Interviewer: What chemical problem does this site pose?

Designer: The target is the MGS-like domain of the carbamoyl phosphate synthase large chain from Lacticaseibacillus paracasei. Its site mixes greasy and charged surface. Phe92, Ile99, Val118 and Leu121 lie on helices beside charged Arg95, Glu96, Asp110 and Lys117, while Met1, Leu3 and Met106 sit in loops. A binder must cover the greasy parts without stranding the polar ones. Everything here about structure and binding is computed, not measured.

Interviewer: Here are the two starting chains, target first.
Target sequence: MHLPQFGRALITVKDADKAEATALAKRFREVGYQLVATSGTAKAFEKTGITVSTIEKLDSGQETILEDIANRKIQLVINTMSADKKVSSDGFRIREAAIEHGVPLMTSLDTAGAILKVLELQAFSISPIKS
Starting binder, 79 residues: MEERKRFYLRAFENEFALYEAVARIVGPEDLAENPDEIERIGKEAKSAEDLEEYLREMGKVYAAVLEEAVEEAERRRRR

Interviewer: The first variant is E15S + V70K. Does it make the binder–target association less stable?

Designer: Glu15, on the binder's helix 1, hydrogen-bonds to target Thr111 and rests against it. Val70, on helix 3, covers target Lys117, Val118 and Leu121. Yes, association is predicted to become less stable, so neither edit is kept. The model gives no trustworthy placement for the new side chains. Perhaps a lysine is unwelcome beside the target's own Lys117, but the pair can't be separated.

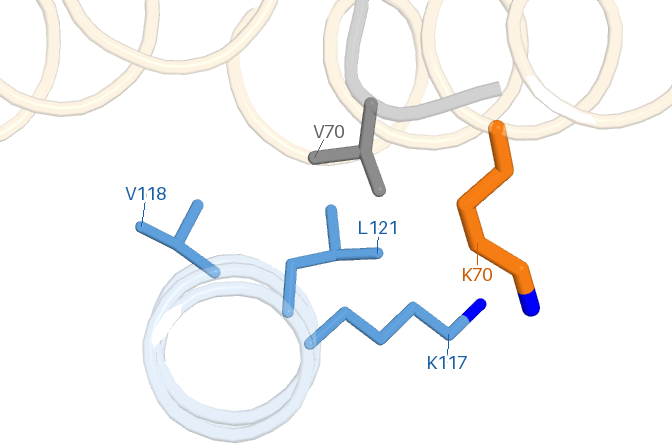
Close-up of V70K, with the old side chain in gray, the new one in orange and target Lys117, Val118 and Leu121 in blue. Throughout, dashed lines are the polar contacts of just the one model drawn; the discussion ignores those that don't recur across predictions.

Interviewer: Next is F7Y. Will it let the binder engage the target more strongly?

Designer: Phe7, on helix 1, packs against target Phe92, Arg95 and Ile99. The prediction is no, about as strongly, and the working design stays as it was. Tyr7 keeps all three contacts and adds a hydrogen bond to Arg95. That bond seems to bring little net gain, perhaps because the aromatic packing was already doing the job.

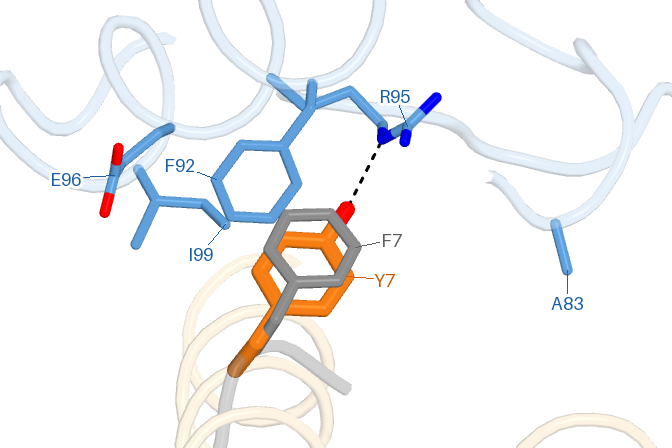
Close-up of F7Y with target Ala83, Phe92, Arg95, Glu96 and Ile99.

Interviewer: Then A17F, a small residue traded for a large one. Could you give me your verdict: a help, a hindrance, or neither?

Designer: Ala17 sits on helix 1 and packs on target Met1. A hindrance, by the prediction, so alanine remains. No reliable pose emerges for Phe17, so its contacts are unknown. The likeliest reason is size: the ring may be too big for a space that alanine fits.

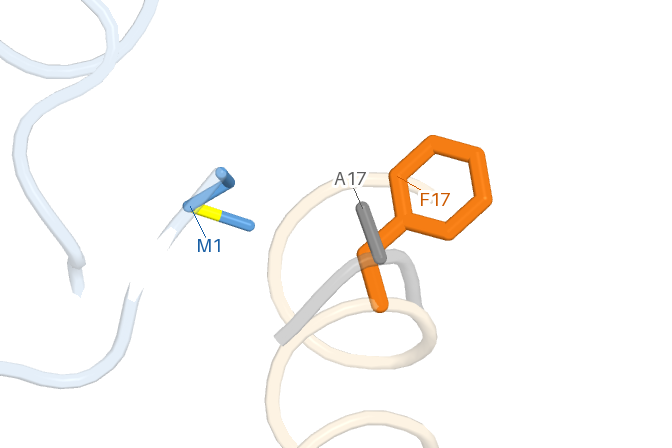
Close-up of A17F with target Met1.

Interviewer: Now Y19H + A21F, both on helix 1. Is this variant predicted to be an improvement on the working design?

Designer: Tyr19 hydrogen-bonds to target Thr111 and packs on it, while Ala21 only grazes Met1. No, it is predicted to be a step backward, and both edits are dropped. The new side chains can't be placed with confidence. Either the lost tyrosine or the added bulk at 21 could be responsible, and this variant can't say which.

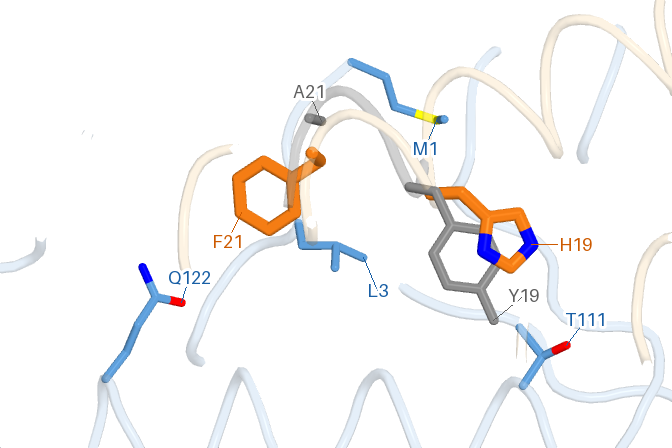
Close-up of Y19H and A21F with target Met1, Leu3, Thr111 and Gln122.

Interviewer: Y19I tests that tyrosine alone. Is its effect on affinity positive, negative, or null?

Designer: The contacts at stake are the same hydrogen bond and packing on Thr111. The predicted effect is negative, so Tyr19 stays. The pose of Ile19 is too uncertain to read, but isoleucine's side chain cannot hydrogen-bond, which probably costs the link to Thr111.

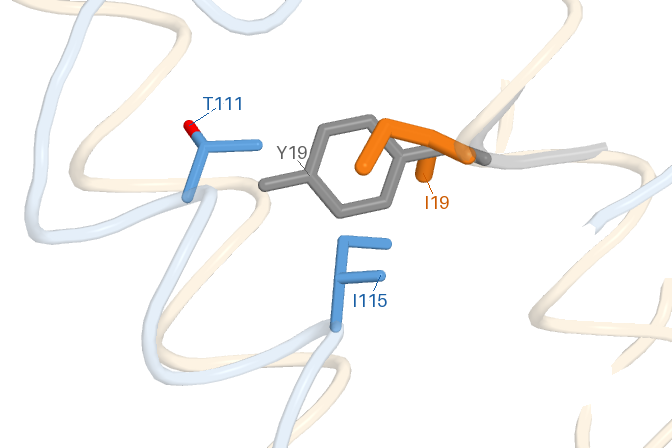
Close-up of Y19I with target Thr111 and Ile115.

Interviewer: A73I moves us to helix 3. Can it be regarded as beneficial for engagement of the target?

Designer: Ala73 makes only marginal contact with target Leu121. Yes, it is predicted to be beneficial, and A73I joins the working design. Ile73 now packs properly on Leu121. The probable reason is simple: a larger greasy side chain covers more of a greasy neighbor.

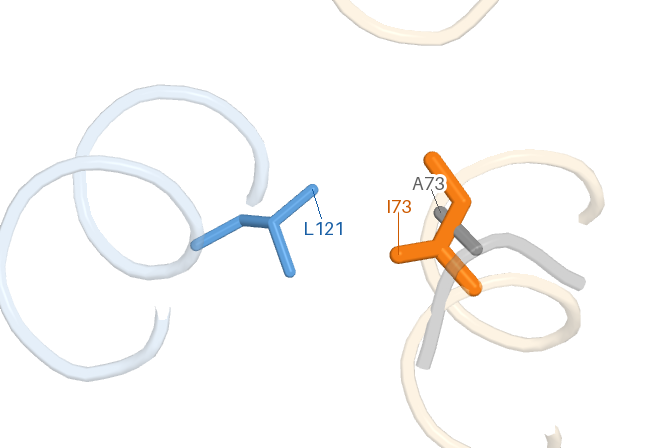
Close-up of A73I with target Leu121.

Interviewer: L18V trims a side chain on helix 1. Does it make the association less stable?

Designer: Leu18 touches five target residues: Met1, Leu3, Pro104, Met106 and Ile115. Yes, much less stable, according to the prediction, so leucine stays. The model doesn't settle on a pose for Val18. Valine is smaller, and it likely fills this greasy pocket less well.

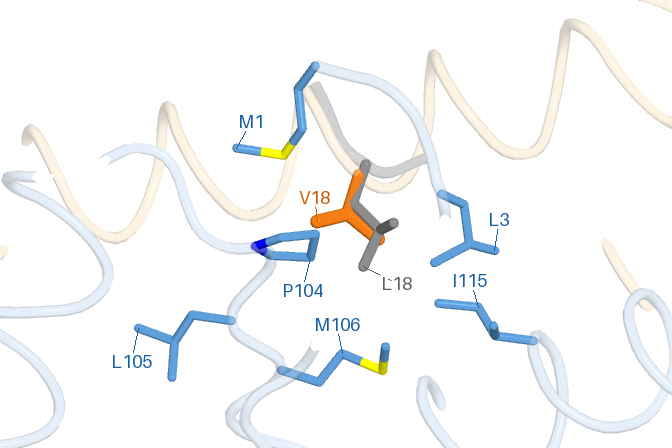
Close-up of L18V with target Met1, Leu3, Pro104, Leu105, Met106 and Ile115.

Interviewer: Back to position 7, with F7H. Will it let the binder engage the target more strongly?

Designer: In the current working design, Phe7 packs on target Phe92, Glu96 and Ile99. Yes, much more strongly, the prediction says, and F7H is carried forward with A73I. His7 packs on Phe92, Arg95 and Glu96 and hydrogen-bonds to Arg95, giving up Ile99. Elsewhere, binder Glu71 gains a salt bridge with Lys117. Tyr7 also reached Arg95 without a clear gain, so that bond alone is a poor explanation. A smaller, more polar aromatic ring may simply suit this charged corner better.

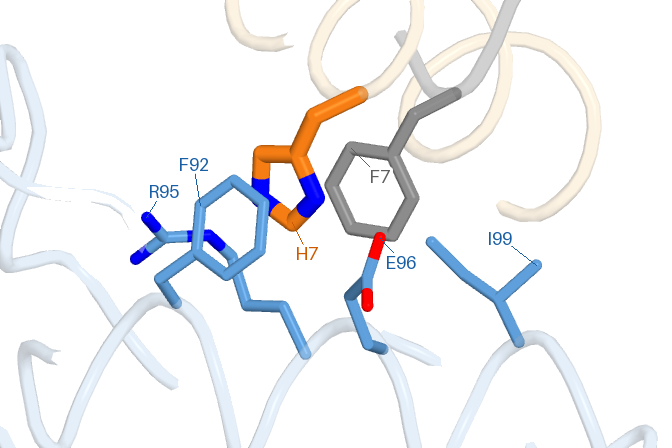
Close-up of F7H with target Phe92, Arg95, Glu96 and Ile99.

Interviewer: Y8L + G59A changes one residue on each of two helices. A help, a hindrance, or neither?

Designer: Tyr8, on helix 1, lightly touches target Ala83 and Asp84, and Gly59, on helix 3, lightly touches Thr111. Neither, really, is the predicted verdict, and the working design is unchanged. Leu8 holds no steady contact, while Ala59 brushes Ser108 and Thr111. Asn14 loses its hydrogen bonds to the backbone of Val103 and Leu105, yet Glu15 gains one to the backbone of Thr107. Leu18 trades Leu3 for Pro4, and Ala21 now packs on His2. These gains and losses may roughly cancel.

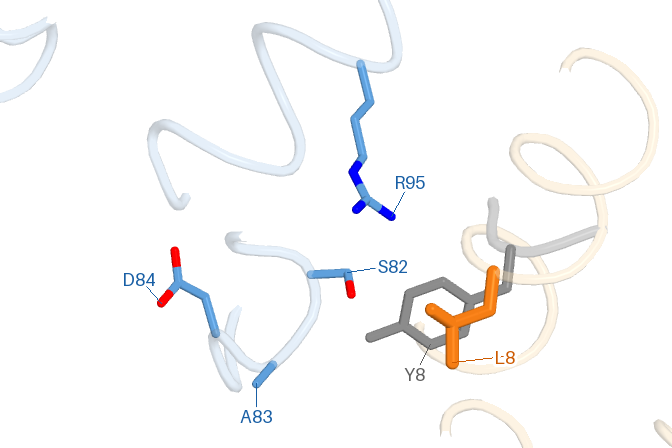
Close-up of Y8L with target Ser82, Ala83, Asp84 and Arg95.

Interviewer: N14D + R24I, both on helix 1: is this variant predicted to be an improvement?

Designer: Asn14's side chain hydrogen-bonds to the backbone of target Val103 and Leu105, and Arg24 just reaches Met1. No, a large step backward is predicted, and both edits are set aside. There is no dependable pose to interpret. The new negative charge at 14 is one suspect, but the loss of Arg24 is another.

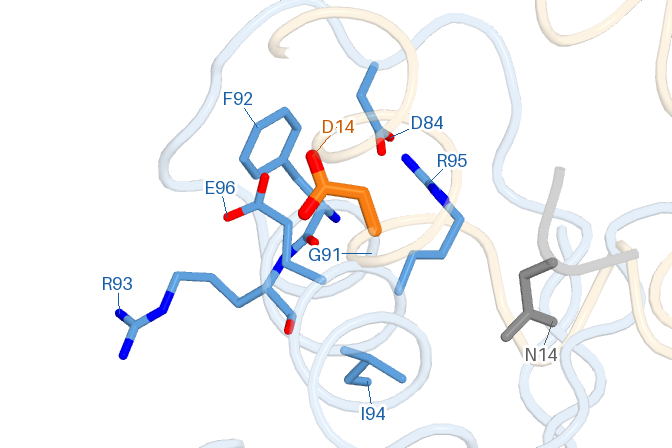
Close-up of N14D, laid onto the earlier design's pose, with target Asp84, Gly91, Phe92, Arg93, Ile94, Arg95 and Glu96.

Interviewer: A17V + R77L: is the effect on affinity positive, negative, or null?

Designer: Ala17 packs on target Met1, and Arg77, near the end of helix 3, packs on Leu121. Negative, and strongly so, by the prediction; the working design keeps both residues. The new contacts can't be read. Extra bulk at 17 may again be awkward, though R77L could equally be at fault.

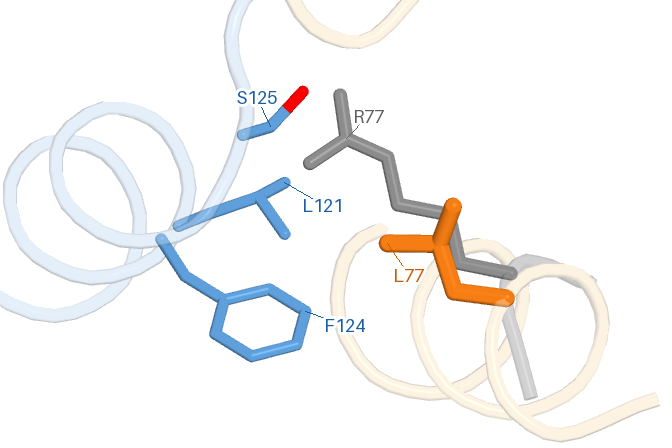
Close-up of R77L with target Leu121, Phe124 and Ser125.

Interviewer: Can I25T be regarded as beneficial?

Designer: Ile25, on helix 1, packs on target Gln122. No, it is predicted to be detrimental, so isoleucine stays. Thr25 scarcely meets Gln122, and Glu71's salt bridge with Lys117 disappears. Threonine is smaller and more polar, which probably weakens the packing here.

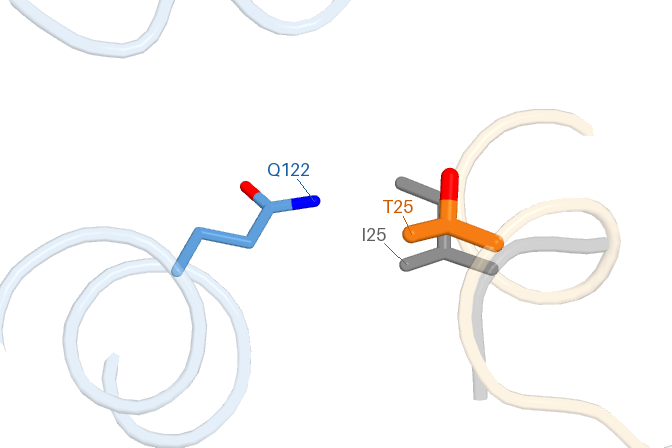
Close-up of I25T with target Gln122.

Interviewer: R24F takes Arg24 by itself. Does it make the association less stable?

Designer: Arg24 makes only slight contact with target Met1. Yes, far less stable, in the prediction, and arginine is retained. Phe24 finds no lasting contact, and Asn14 loses its hydrogen bond to the backbone of Val103. Those changes look too small to explain so large a drop.

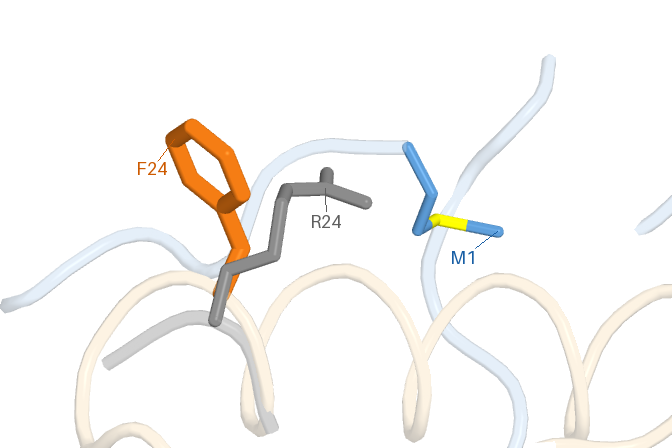
Close-up of R24F with target Met1.

Interviewer: And N14D without a partner? Will it let the binder engage the target more strongly?

Designer: At stake are Asn14's hydrogen bonds to the backbone of Val103 and Leu105. No, far less strongly, says the prediction, and asparagine stays. The pose is again unreliable. Aspartate replaces a neutral side chain with a negative one, which likely suits those backbone partners poorly. This edit alone is enough for a large loss, though R24I's share in the earlier pair remains unknown.

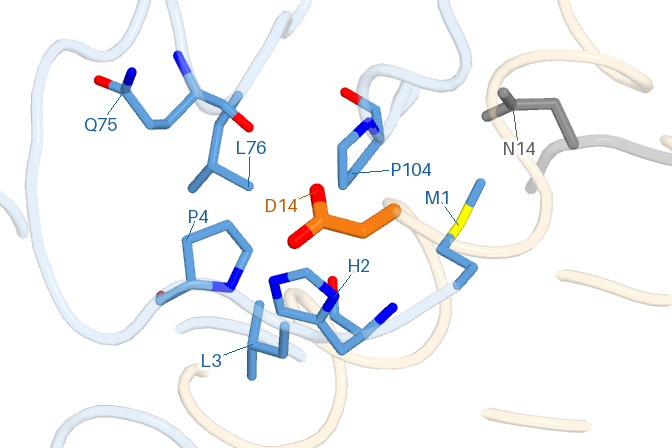
Close-up of N14D, laid onto the earlier design's pose, with target Met1, His2, Leu3, Pro4, Gln75, Leu76 and Pro104.

Interviewer: L18V returns, now with His7 in place. A help, a hindrance, or neither?

Designer: Leu18 still covers Met1, Leu3, Pro104, Met106 and Ile115. A hindrance, the prediction says, so leucine holds its place. This time the pose is readable: Val18 keeps only Met1 and Pro104. Nearby, Glu67 gains a salt bridge with Lys117, but Glu71 loses its own and Val70 slips off Leu121. The shorter side chain probably can't cover the whole pocket.

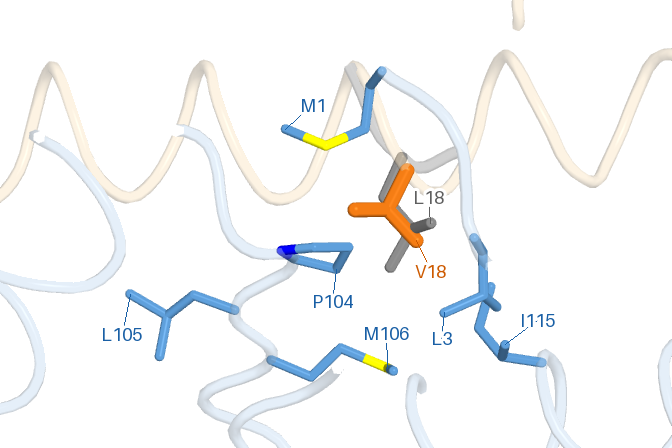
Close-up of L18V with target Met1, Leu3, Pro104, Leu105, Met106 and Ile115.

Interviewer: E15H + V70Y revisits two earlier positions. Is it predicted to be an improvement?

Designer: Glu15 hydrogen-bonds to target Thr107 and Thr111, and Val70 packs on Lys117, Val118 and Leu121. No, a large step backward is predicted, and neither edit is adopted. No firm pose is available. Losing glutamate's charge or adding tyrosine's bulk might matter, but the two can't be told apart.

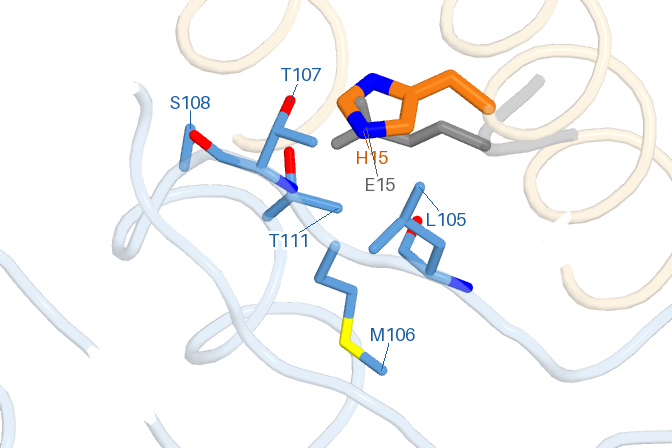
Close-up of E15H with target Leu105, Met106, Thr107, Ser108 and Thr111.

Interviewer: G59A + R79Q: positive, negative, or null for affinity?

Designer: Gly59 lightly touches target Thr111, and Arg79, in the tail, has no steady contact. Positive, by the prediction, so both edits enter the working design. Yet Ala59 still only brushes Thr111, Gln79 touches nothing steadily, and Asn14 loses its bond to the backbone of Val103. The contacts don't explain the gain, and it can't be assigned to either edit.

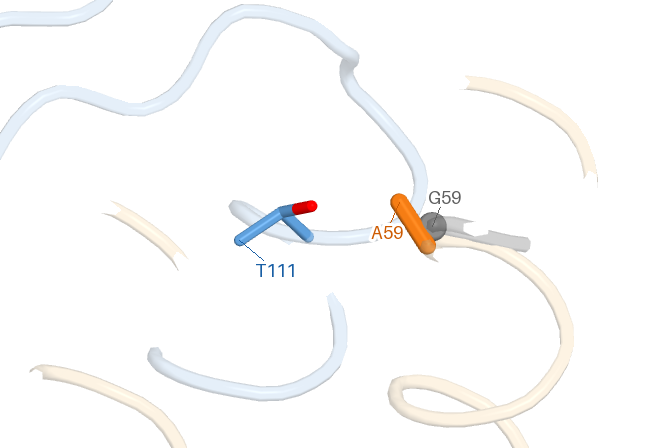
Close-up of G59A with target Thr111.

Interviewer: So which design stands at the end?

Designer: The one carrying F7H, G59A, A73I and R79Q, predicted to bind far better than the start.
Final binder: MEERKRHYLRAFENEFALYEAVARIVGPEDLAENPDEIERIGKEAKSAEDLEEYLREMAKVYAAVLEEAVEEIERRRRQ

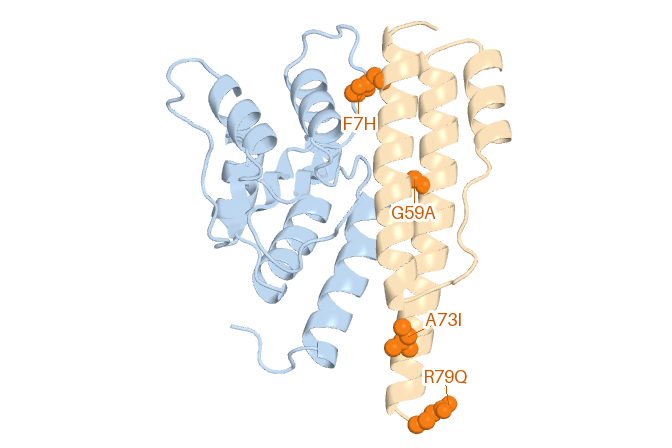
The whole final complex, with the target in pale blue, the binder in pale orange and the side chains that differ from the start as orange spheres.

Interviewer: What does this target want from a binder?

Designer: The predictions favor a close greasy fit along helix 1. Leu18 fills the pocket formed by Met1, Leu3, Pro104, Met106 and Ile115, and valine falls short there twice. Ile25 is preferred to threonine against Gln122. On helix 3, Ile73 covers Leu121 better than alanine does.

Polar positions need exact partners. Asn14 should stay neutral and able to hydrogen-bond to the loop backbone. Tyr19 serves Thr111, and isoleucine is a poor substitute. At position 7 an aromatic ring works, with histidine favored over phenylalanine; in the final model it hydrogen-bonds to both Arg95 and Glu96.

As for what to avoid, phenylalanine at 17 is predicted to hurt, so a small residue looks safest beside Met1. Arg24 is worth keeping, although its contacts don't show why. Glu15 and Val70 also look worth keeping, but they were only ever changed together, so their separate importance remains open.